# Changing a nanobody against a Brevundimonas serralysin-type domain

The target is a peptidase M10 serralysin C-terminal domain-containing protein from Brevundimonas sp. Leaf363, and the sequence here may be just one domain of it. The site is mostly loops, including the chain's C-terminal stretch, with a little strand. The binder is a 124-residue nanobody (VHH).

Target: MTGKASSDTFVFTSTADSTVADSDRITDLNDTSDKIDFRQIDGDVNTAGVQGFTIVDSFSGHAGELVLSYDAGTDITSLTVDVNGDGQADMLVRLNGEHESFDRFLFGGG

Starting binder: DVQLVESGGGLVQPGGSLRLSCAYSGSTSNIYAVDWYRQAPGKERELVAGIKFNYRTGADSTNYADSVKGRFTISRDSAKNTVYLQMNSLKPEDTAVYYCNALWRYYTYSDEYWGQGTQVTVSS

Here is the predicted structure of the unmutated complex.
Amino acid sequence: MTGKASSDTFVFTSTADSTVADSDRITDLNDTSDKIDFRQIDGDVNTAGVQGFTIVDSFSGHAGELVLSYDAGTDITSLTVDVNGDGQADMLVRLNGEHESFDRFLFGGG
Amino acid sequence: DVQLVESGGGLVQPGGSLRLSCAYSGSTSNIYAVDWYRQAPGKERELVAGIKFNYRTGADSTNYADSVKGRFTISRDSAKNTVYLQMNSLKPEDTAVYYCNALWRYYTYSDEYWGQGTQVTVSS
Repeated sequence: MTGKASSDTFVFTSTADSTVADSDRITDLNDTSDKIDFRQIDGDVNTAGVQGFTIVDSFSGHAGELVLSYDAGTDITSLTVDVNGDGQADMLVRLNGEHESFDRFLFGGG
Repeated sequence: DVQLVESGGGLVQPGGSLRLSCAYSGSTSNIYAVDWYRQAPGKERELVAGIKFNYRTGADSTNYADSVKGRFTISRDSAKNTVYLQMNSLKPEDTAVYYCNALWRYYTYSDEYWGQGTQVTVSS
């Protein structure tokens, strides 16, 4: 059975696209073929322009951090970002399954 | 910046073989993956094969679409800054424009780069 005909790129253009209160869910993310595109999301709202993100294990209070955290009880990986440096999630995307090693991101800046 | 140039496309009969090349130049030490995609007229672009570079060990990892497993092989020659797609046992349904795509990362910035494509036509 040929299930997937193409790779997907999941594009988010602002933190408002997937808020903590109203988060998007990606049900079929493939770590080897899919991409998550954050090039339009500013990783640091306190710096002019668009900044990228650093993938970290937990928020440290620096802007521009991205955390992937798997909960085996729900079988969901939470993707969160901190864009203002307050150590709190400013965006949440829920990913079905274990994706803590996902690294096929596109980040802005430069 | 990275530039990608595909080559090796052409017309071939069913059952034949072609080897595509994706030559990359520019900021090549920051490329961490190269994928081959294909797109037939009126269809979505689809992943064919990918290779993730392992600069520490040289043991790159590869992945393939189910439709090409056993027939296509992706490989890298780092000395020539080139990724190859060896395509064997070609079928008419393999007819498409083939593109290479490089994923690139430097500090907190990352992006992707695309070649212009090379046509593969499989017909009698």

All structures and binding outcomes here come from computation, with nothing measured. Numbering runs sequentially along each chain, without an antibody scheme. Every change is in the binder, and each step is compared with the parent sequence, meaning the best design up to that point.

## Step 1: R105F/T108R

Carrying R105F/T108R, the binder is predicted to bind far worse than the parent sequence. In the parent, CDR3 residue R105 hydrogen-bonds to the backbone of target D103 and F105, while T108 rests against target G52 and F53. Phenylalanine cannot donate those bonds, and arginine may be too long for the threonine's spot. The variant has no reliable pose, so these explanations are inferences, as they are wherever a pose is missing.

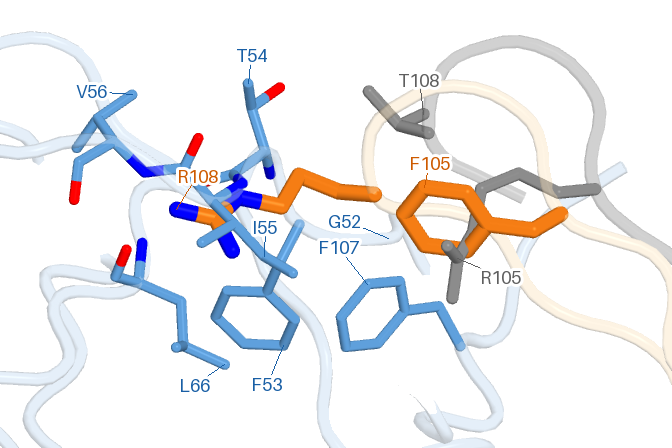
T108R and R105F near target G52, F53 and F107, with old side chains gray, new ones orange and target residues blue. Throughout, dashed lines are the polar contacts of just the one model drawn; only those that persist from model to model count as bonds in the text.

## Step 2: L103F/T108G/E112D

For L103F/T108G/E112D, predicted target affinity is much lower than the parent's. All three sit in CDR3. L103 lies against target K35 and R104, and E112 forms salt bridges with target K35 and R39 while touching target L106. The changes add bulk at 103, remove the side chain at 108 and shorten the acid at 112. Any of them could explain why the model finds no convincing placement.

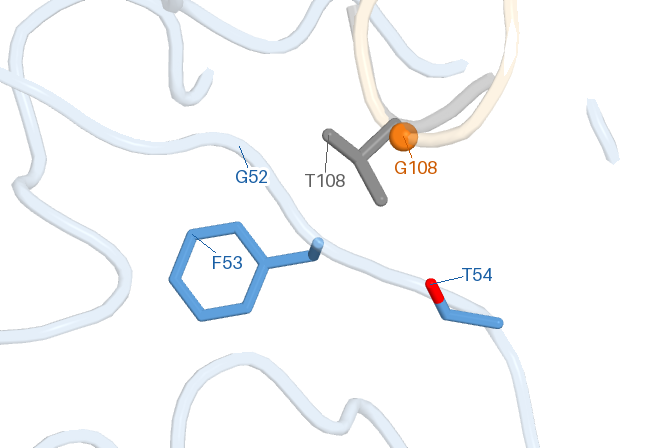
T108G beside target G52, F53 and T54.

## Step 3: Y32S/N101L/D111Q

If the binder is given Y32S/N101L/D111Q, it will likely bind far worse, and its modelled position becomes uncertain. Three polar contacts are at stake: CDR1 Y32 to the backbone of target D103, CDR3 N101 to target K35, and CDR3 D111 to target R39. Serine is much shorter than tyrosine, leucine's side chain cannot hydrogen-bond, and glutamine lacks the charge for a salt bridge.

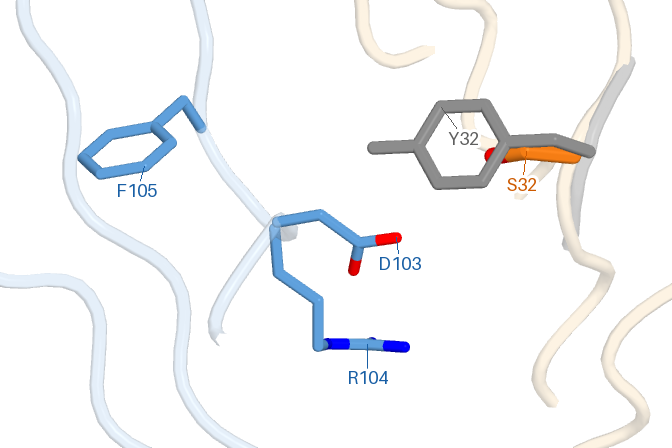
Y32S beside target D103, R104 and F105.

## Step 4: V34M/E112D

In this binder, V34M/E112D sharply reduces predicted binding and leaves no trustworthy pose. V34, in CDR1, has no steady contact with the target, which makes E112D the more obvious suspect. Aspartate keeps the charge but is one methylene shorter, and may fall short of target K35 and R39.

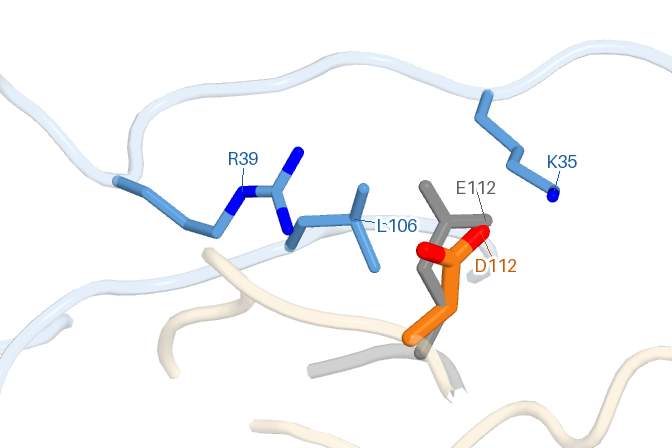
E112D with target K35, R39 and L106.

## Step 5: L103F/T108S

With L103F/T108S, the binder is expected to bind much more weakly than the parent sequence. Both changes look conservative, yet the model cannot settle on a complex. A rigid ring may fit poorly where leucine meets target K35 and R104, and serine lacks a methyl group that may help threonine sit against target G52 and F53.

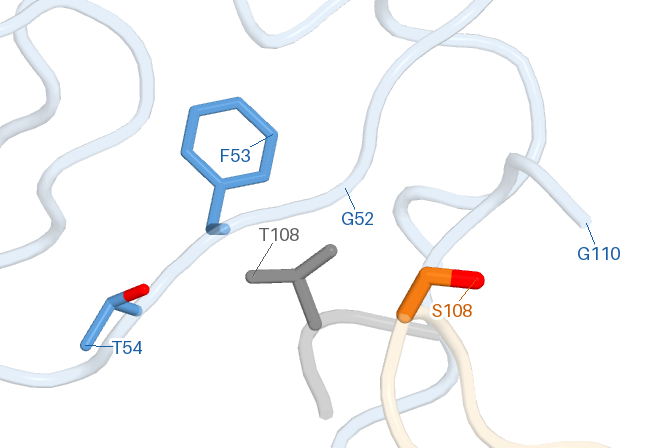
T108S near target G52, F53, T54 and G110.

## Step 6: N30G/R56E/S110A

Variant N30G/R56E/S110A has higher predicted affinity than the parent sequence. In CDR3, S110 hydrogen-bonds to the backbone of target F105 and F107. Alanine gives up the hydroxyl but keeps the backbone-to-backbone bond with target F107, and now nestles against target L106 and F107. A small nonpolar group plausibly suits those greasy neighbors.

Positions 30 (CDR1) and 56 (CDR2) make no steady target contact before or after, but they could act indirectly, so alanine cannot take sole credit. All three changes carry forward into the new parent sequence.

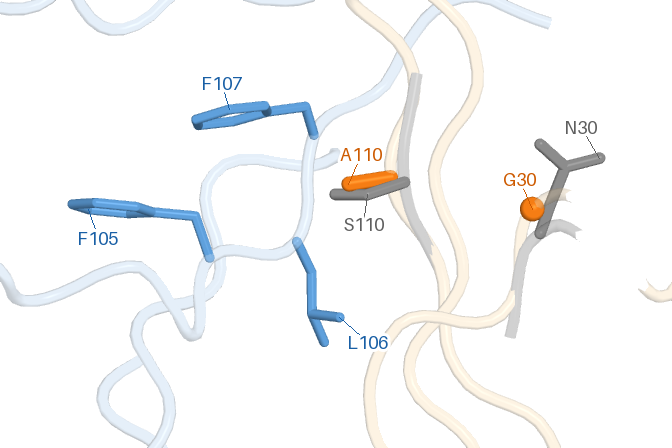
S110A and N30G, shown with target F105, L106 and F107.

## Step 7: L103F/Y109F/E112Y

Give the new parent L103F/Y109F/E112Y and it will likely bind far worse. In this parent, CDR3 Y109 lies along target F107, G108 and G109, and E112 pairs with target K35 and touches target L106. Y109F only removes a hydroxyl, whereas E112Y removes the charge and L103F again adds a ring. With no dependable pose, their effects cannot be separated.

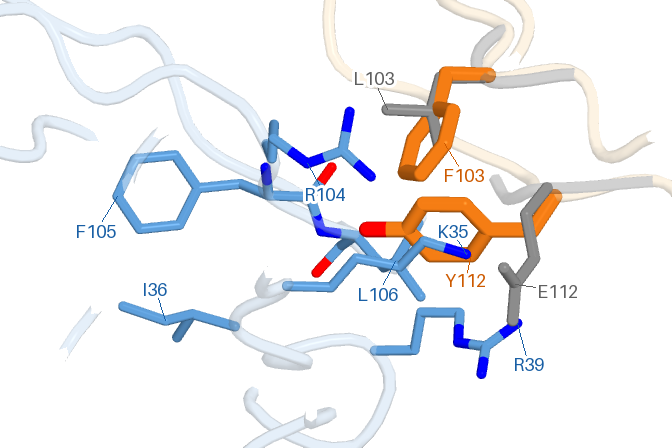
L103F and E112Y near target K35, R39, R104 and L106.

## Step 8: D35S/T108L

D35S/T108L greatly weakens predicted binding, with no clear docking arrangement. CDR1 D35 forms a salt bridge with target R104, which neutral serine cannot replace. T108 in this parent both touches target G52 and F53 and shares a backbone hydrogen bond with the latter. A larger leucine might push those backbones apart.

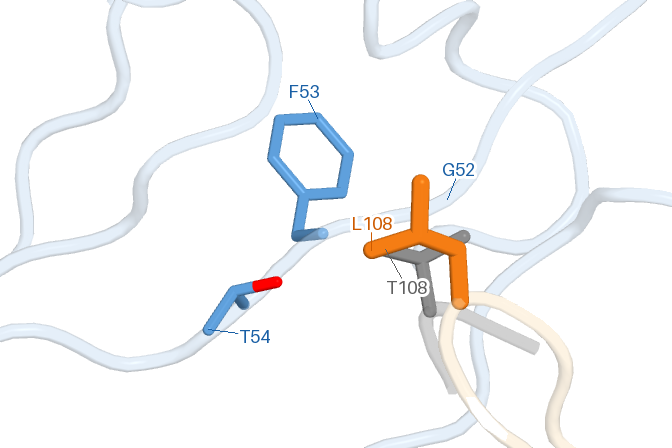
T108L beside target G52, F53 and T54.

## Step 9: L103V/Y109F/D111I

Carrying L103V/Y109F/D111I, the binder is predicted to fall far below the parent sequence, and no pose stands out. Isoleucine puts a hydrocarbon where D111 pairs with target R39, and valine has less reach than leucine toward target K35 and R104. Y109F again comes with harsher changes, so its own effect stays unknown.

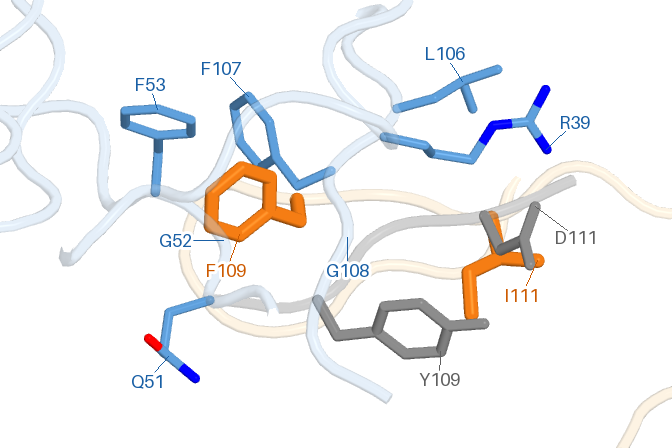
Y109F and D111I near target R39, F107 and G108.

## Step 10: D35Q/Y109H/A110W

The computed affinity of D35Q/Y109H/A110W is far lower than the parent's, and its placement is unresolved. Glutamine removes the charge facing target R104, and histidine offers a smaller ring to target F107 through G109. Tryptophan is probably too large at 110, where the backbone sits within hydrogen-bonding distance of target F107.

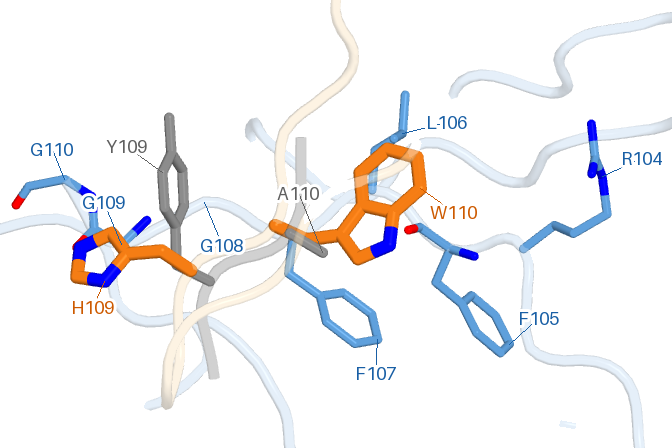
A110W and Y109H along target F105 through G110.

## Step 11: D35W/N101R/L103K

If the binder gets D35W/N101R/L103K, it will likely bind much worse. The original residues meet target K35 and R104, both positively charged. This variant removes an acid and adds two positive charges right there, so repulsion is a reasonable explanation for the lack of a credible complex.

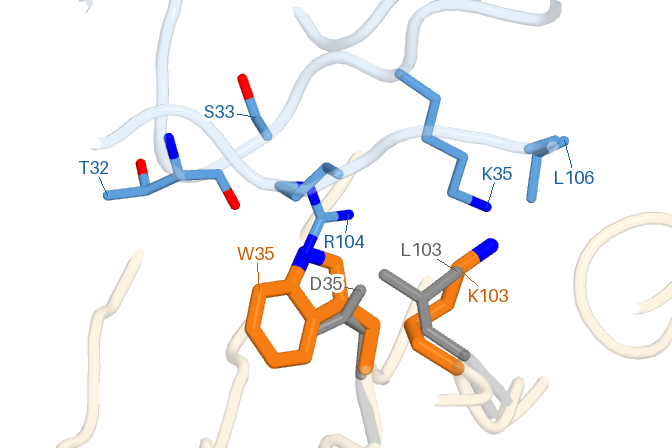
L103K and D35W near target K35, R104 and L106.

## Step 12: Y109E/E112D

In this binder, Y109E/E112D cuts predicted binding heavily, leaving the pose undetermined. Glutamate replaces the ring lying along target F107, G108 and G109, a stretch with no positive side chain to pair with. E112D again shortens the acid that reaches target K35, and it has accompanied a large predicted loss each time.

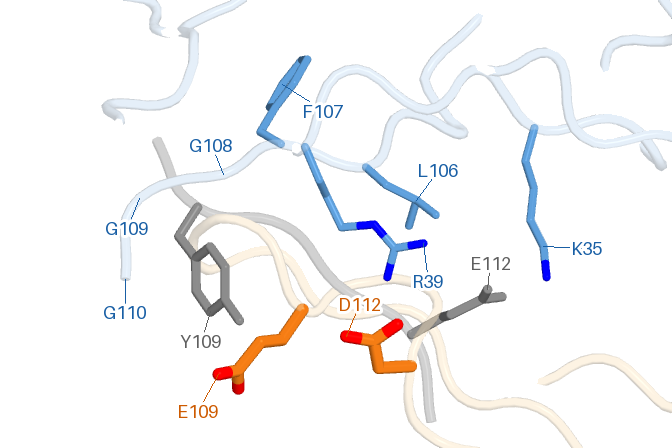
Y109E and E112D with target K35, R39 and L106 through G110.

## Step 13: N101L/L103A

With N101L/L103A, the binder is expected to bind far less well than the parent sequence. N101 loses its means of hydrogen-bonding to target K35, and alanine removes most of the surface L103 presents to target K35 and R104. The model gives no firm pose to suggest that the new leucine compensates.

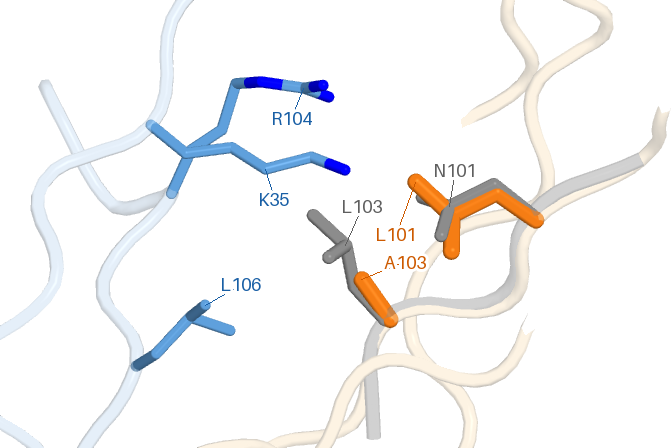
L103A and N101L beside target K35, R104 and L106.

## Step 14: Y32W/E112F

Predicted affinity for Y32W/E112F is much lower than the parent's, with no well-defined complex. Tryptophan lacks the tyrosine hydroxyl and may not reproduce the bond to the backbone of target D103. Phenylalanine at 112 could in principle touch target L106, but it cannot form the salt bridge with target K35.

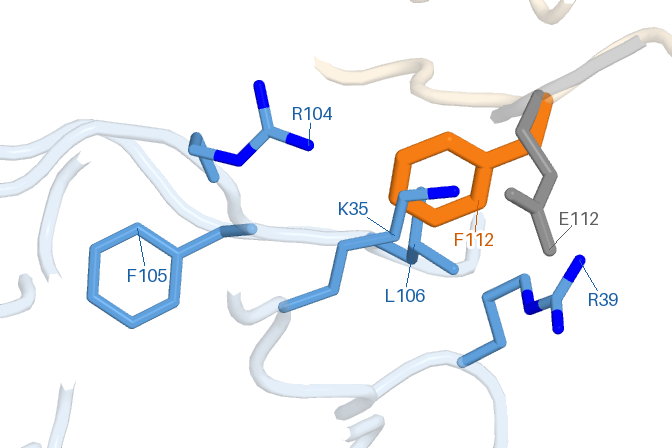
E112F near target K35, R39 and L106.

## Step 15: L103R/Y109Q/A110V

Given L103R/Y109Q/A110V, the binder will likely bind far worse, and the model cannot place it with confidence. Arginine brings positive charge up to target K35 and R104, and glutamine removes the ring along the target's glycine-rich tail. Branched valine may also crowd the backbone bond to target F107.

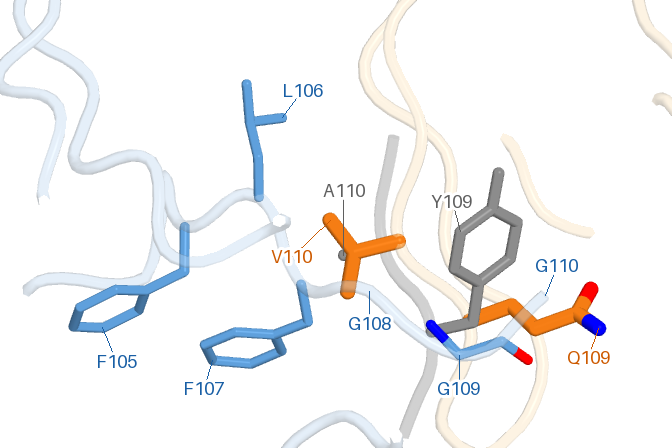
Y109Q and A110V along target F105 through G110.

## Step 16: Y32D/V34M

Y32D/V34M boosts predicted binding over the parent sequence. Y32's hydrogen bond to the backbone of target D103 disappears, and neither D32 nor M34 touches the target steadily. Elsewhere, framework L47 gains a backbone hydrogen bond to target S7. The contacts at the changed positions don't explain the gain, though a small shift in how the binder sits might.

Both changes carry forward. In hindsight, Y32's bond looks dispensable, which points toward its companion changes in steps 3 and 14. V34M is also tolerated here, strengthening the case against E112D in step 4, although the parent differs.

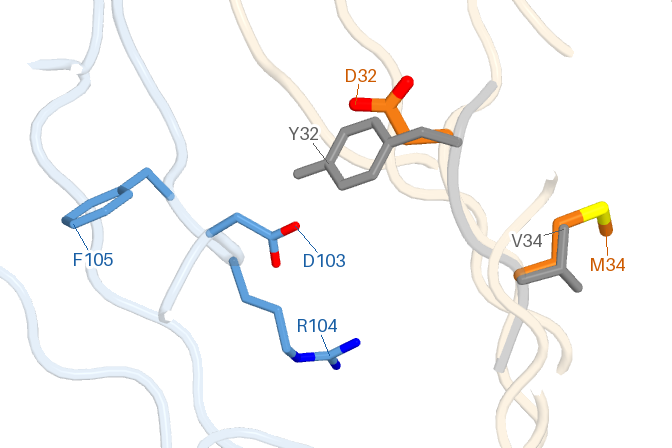
Y32D and V34M, shown with target D103, R104 and F105.

## Step 17: D35Y/K52H/L103P

Carrying D35Y/K52H/L103P, the binder is predicted to bind far worse than the updated parent, without a reliable pose. Two salt bridges are at risk: D35 with target R104, and CDR2 K52 with target D103. Tyrosine is uncharged and histidine mostly so, while proline replaces the leucine against target K35 and R104 and may distort CDR3.

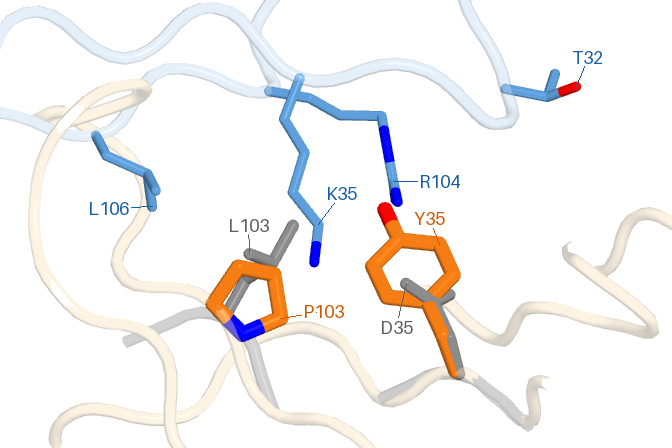
L103P and D35Y near target T32, K35, R104 and L106.

## The resulting design

The best design is the one from step 16, with N30G/Y32D/V34M/R56E/S110A relative to the start. It is predicted to bind far better than the starting binder, and its modelled interface is moderately confident.

Final binder: DVQLVESGGGLVQPGGSLRLSCAYSGSTSGIDAMDWYRQAPGKERELVAGIKFNYETGADSTNYADSVKGRFTISRDSAKNTVYLQMNSLKPEDTAVYYCNALWRYYTYADEYWGQGTQVTVSS

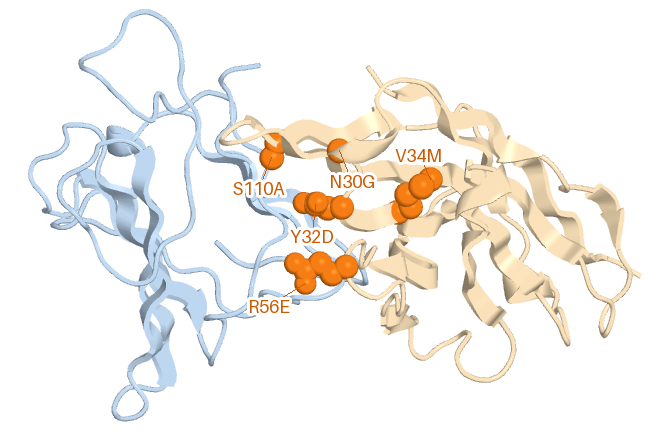
The whole final complex, with the target pale blue, the binder pale orange and side chains that differ from the start as orange spheres.

## What this target wants from a binder

The predictions favor matching the site's charges. Keep binder D35 for target R104, D111 for target R39, the full-length E112 for target K35, and K52 for target D103. Around target K35 and R104, the model has binder Y37 hydrogen-bonding to both, N101 bonding to the lysine, and a medium-sized nonpolar L103 against both. Binder R105 supplies a donor for the backbone of target D103.

They also favor a close CDR3 fit: compact T108 against target G52 and F53, aromatic Y109 along the target's terminal glycines, and small A110 against target L106 and F107. Positions 108 and 110 both make backbone-to-backbone bonds. The framework helps too, with L47 meeting target S7 and S33, and N63 meeting target T32. Binder E44 sits near the like-charged target D8, a possible weakness that no step tests.

The predictions argue against neutralizing or shortening the paired acids, adding positive charge opposite target K35 and R104, replacing L103, or putting bulk at 108 or 110. Every step combines changes, so treat these as patterns across variants, with no single substitution tested alone.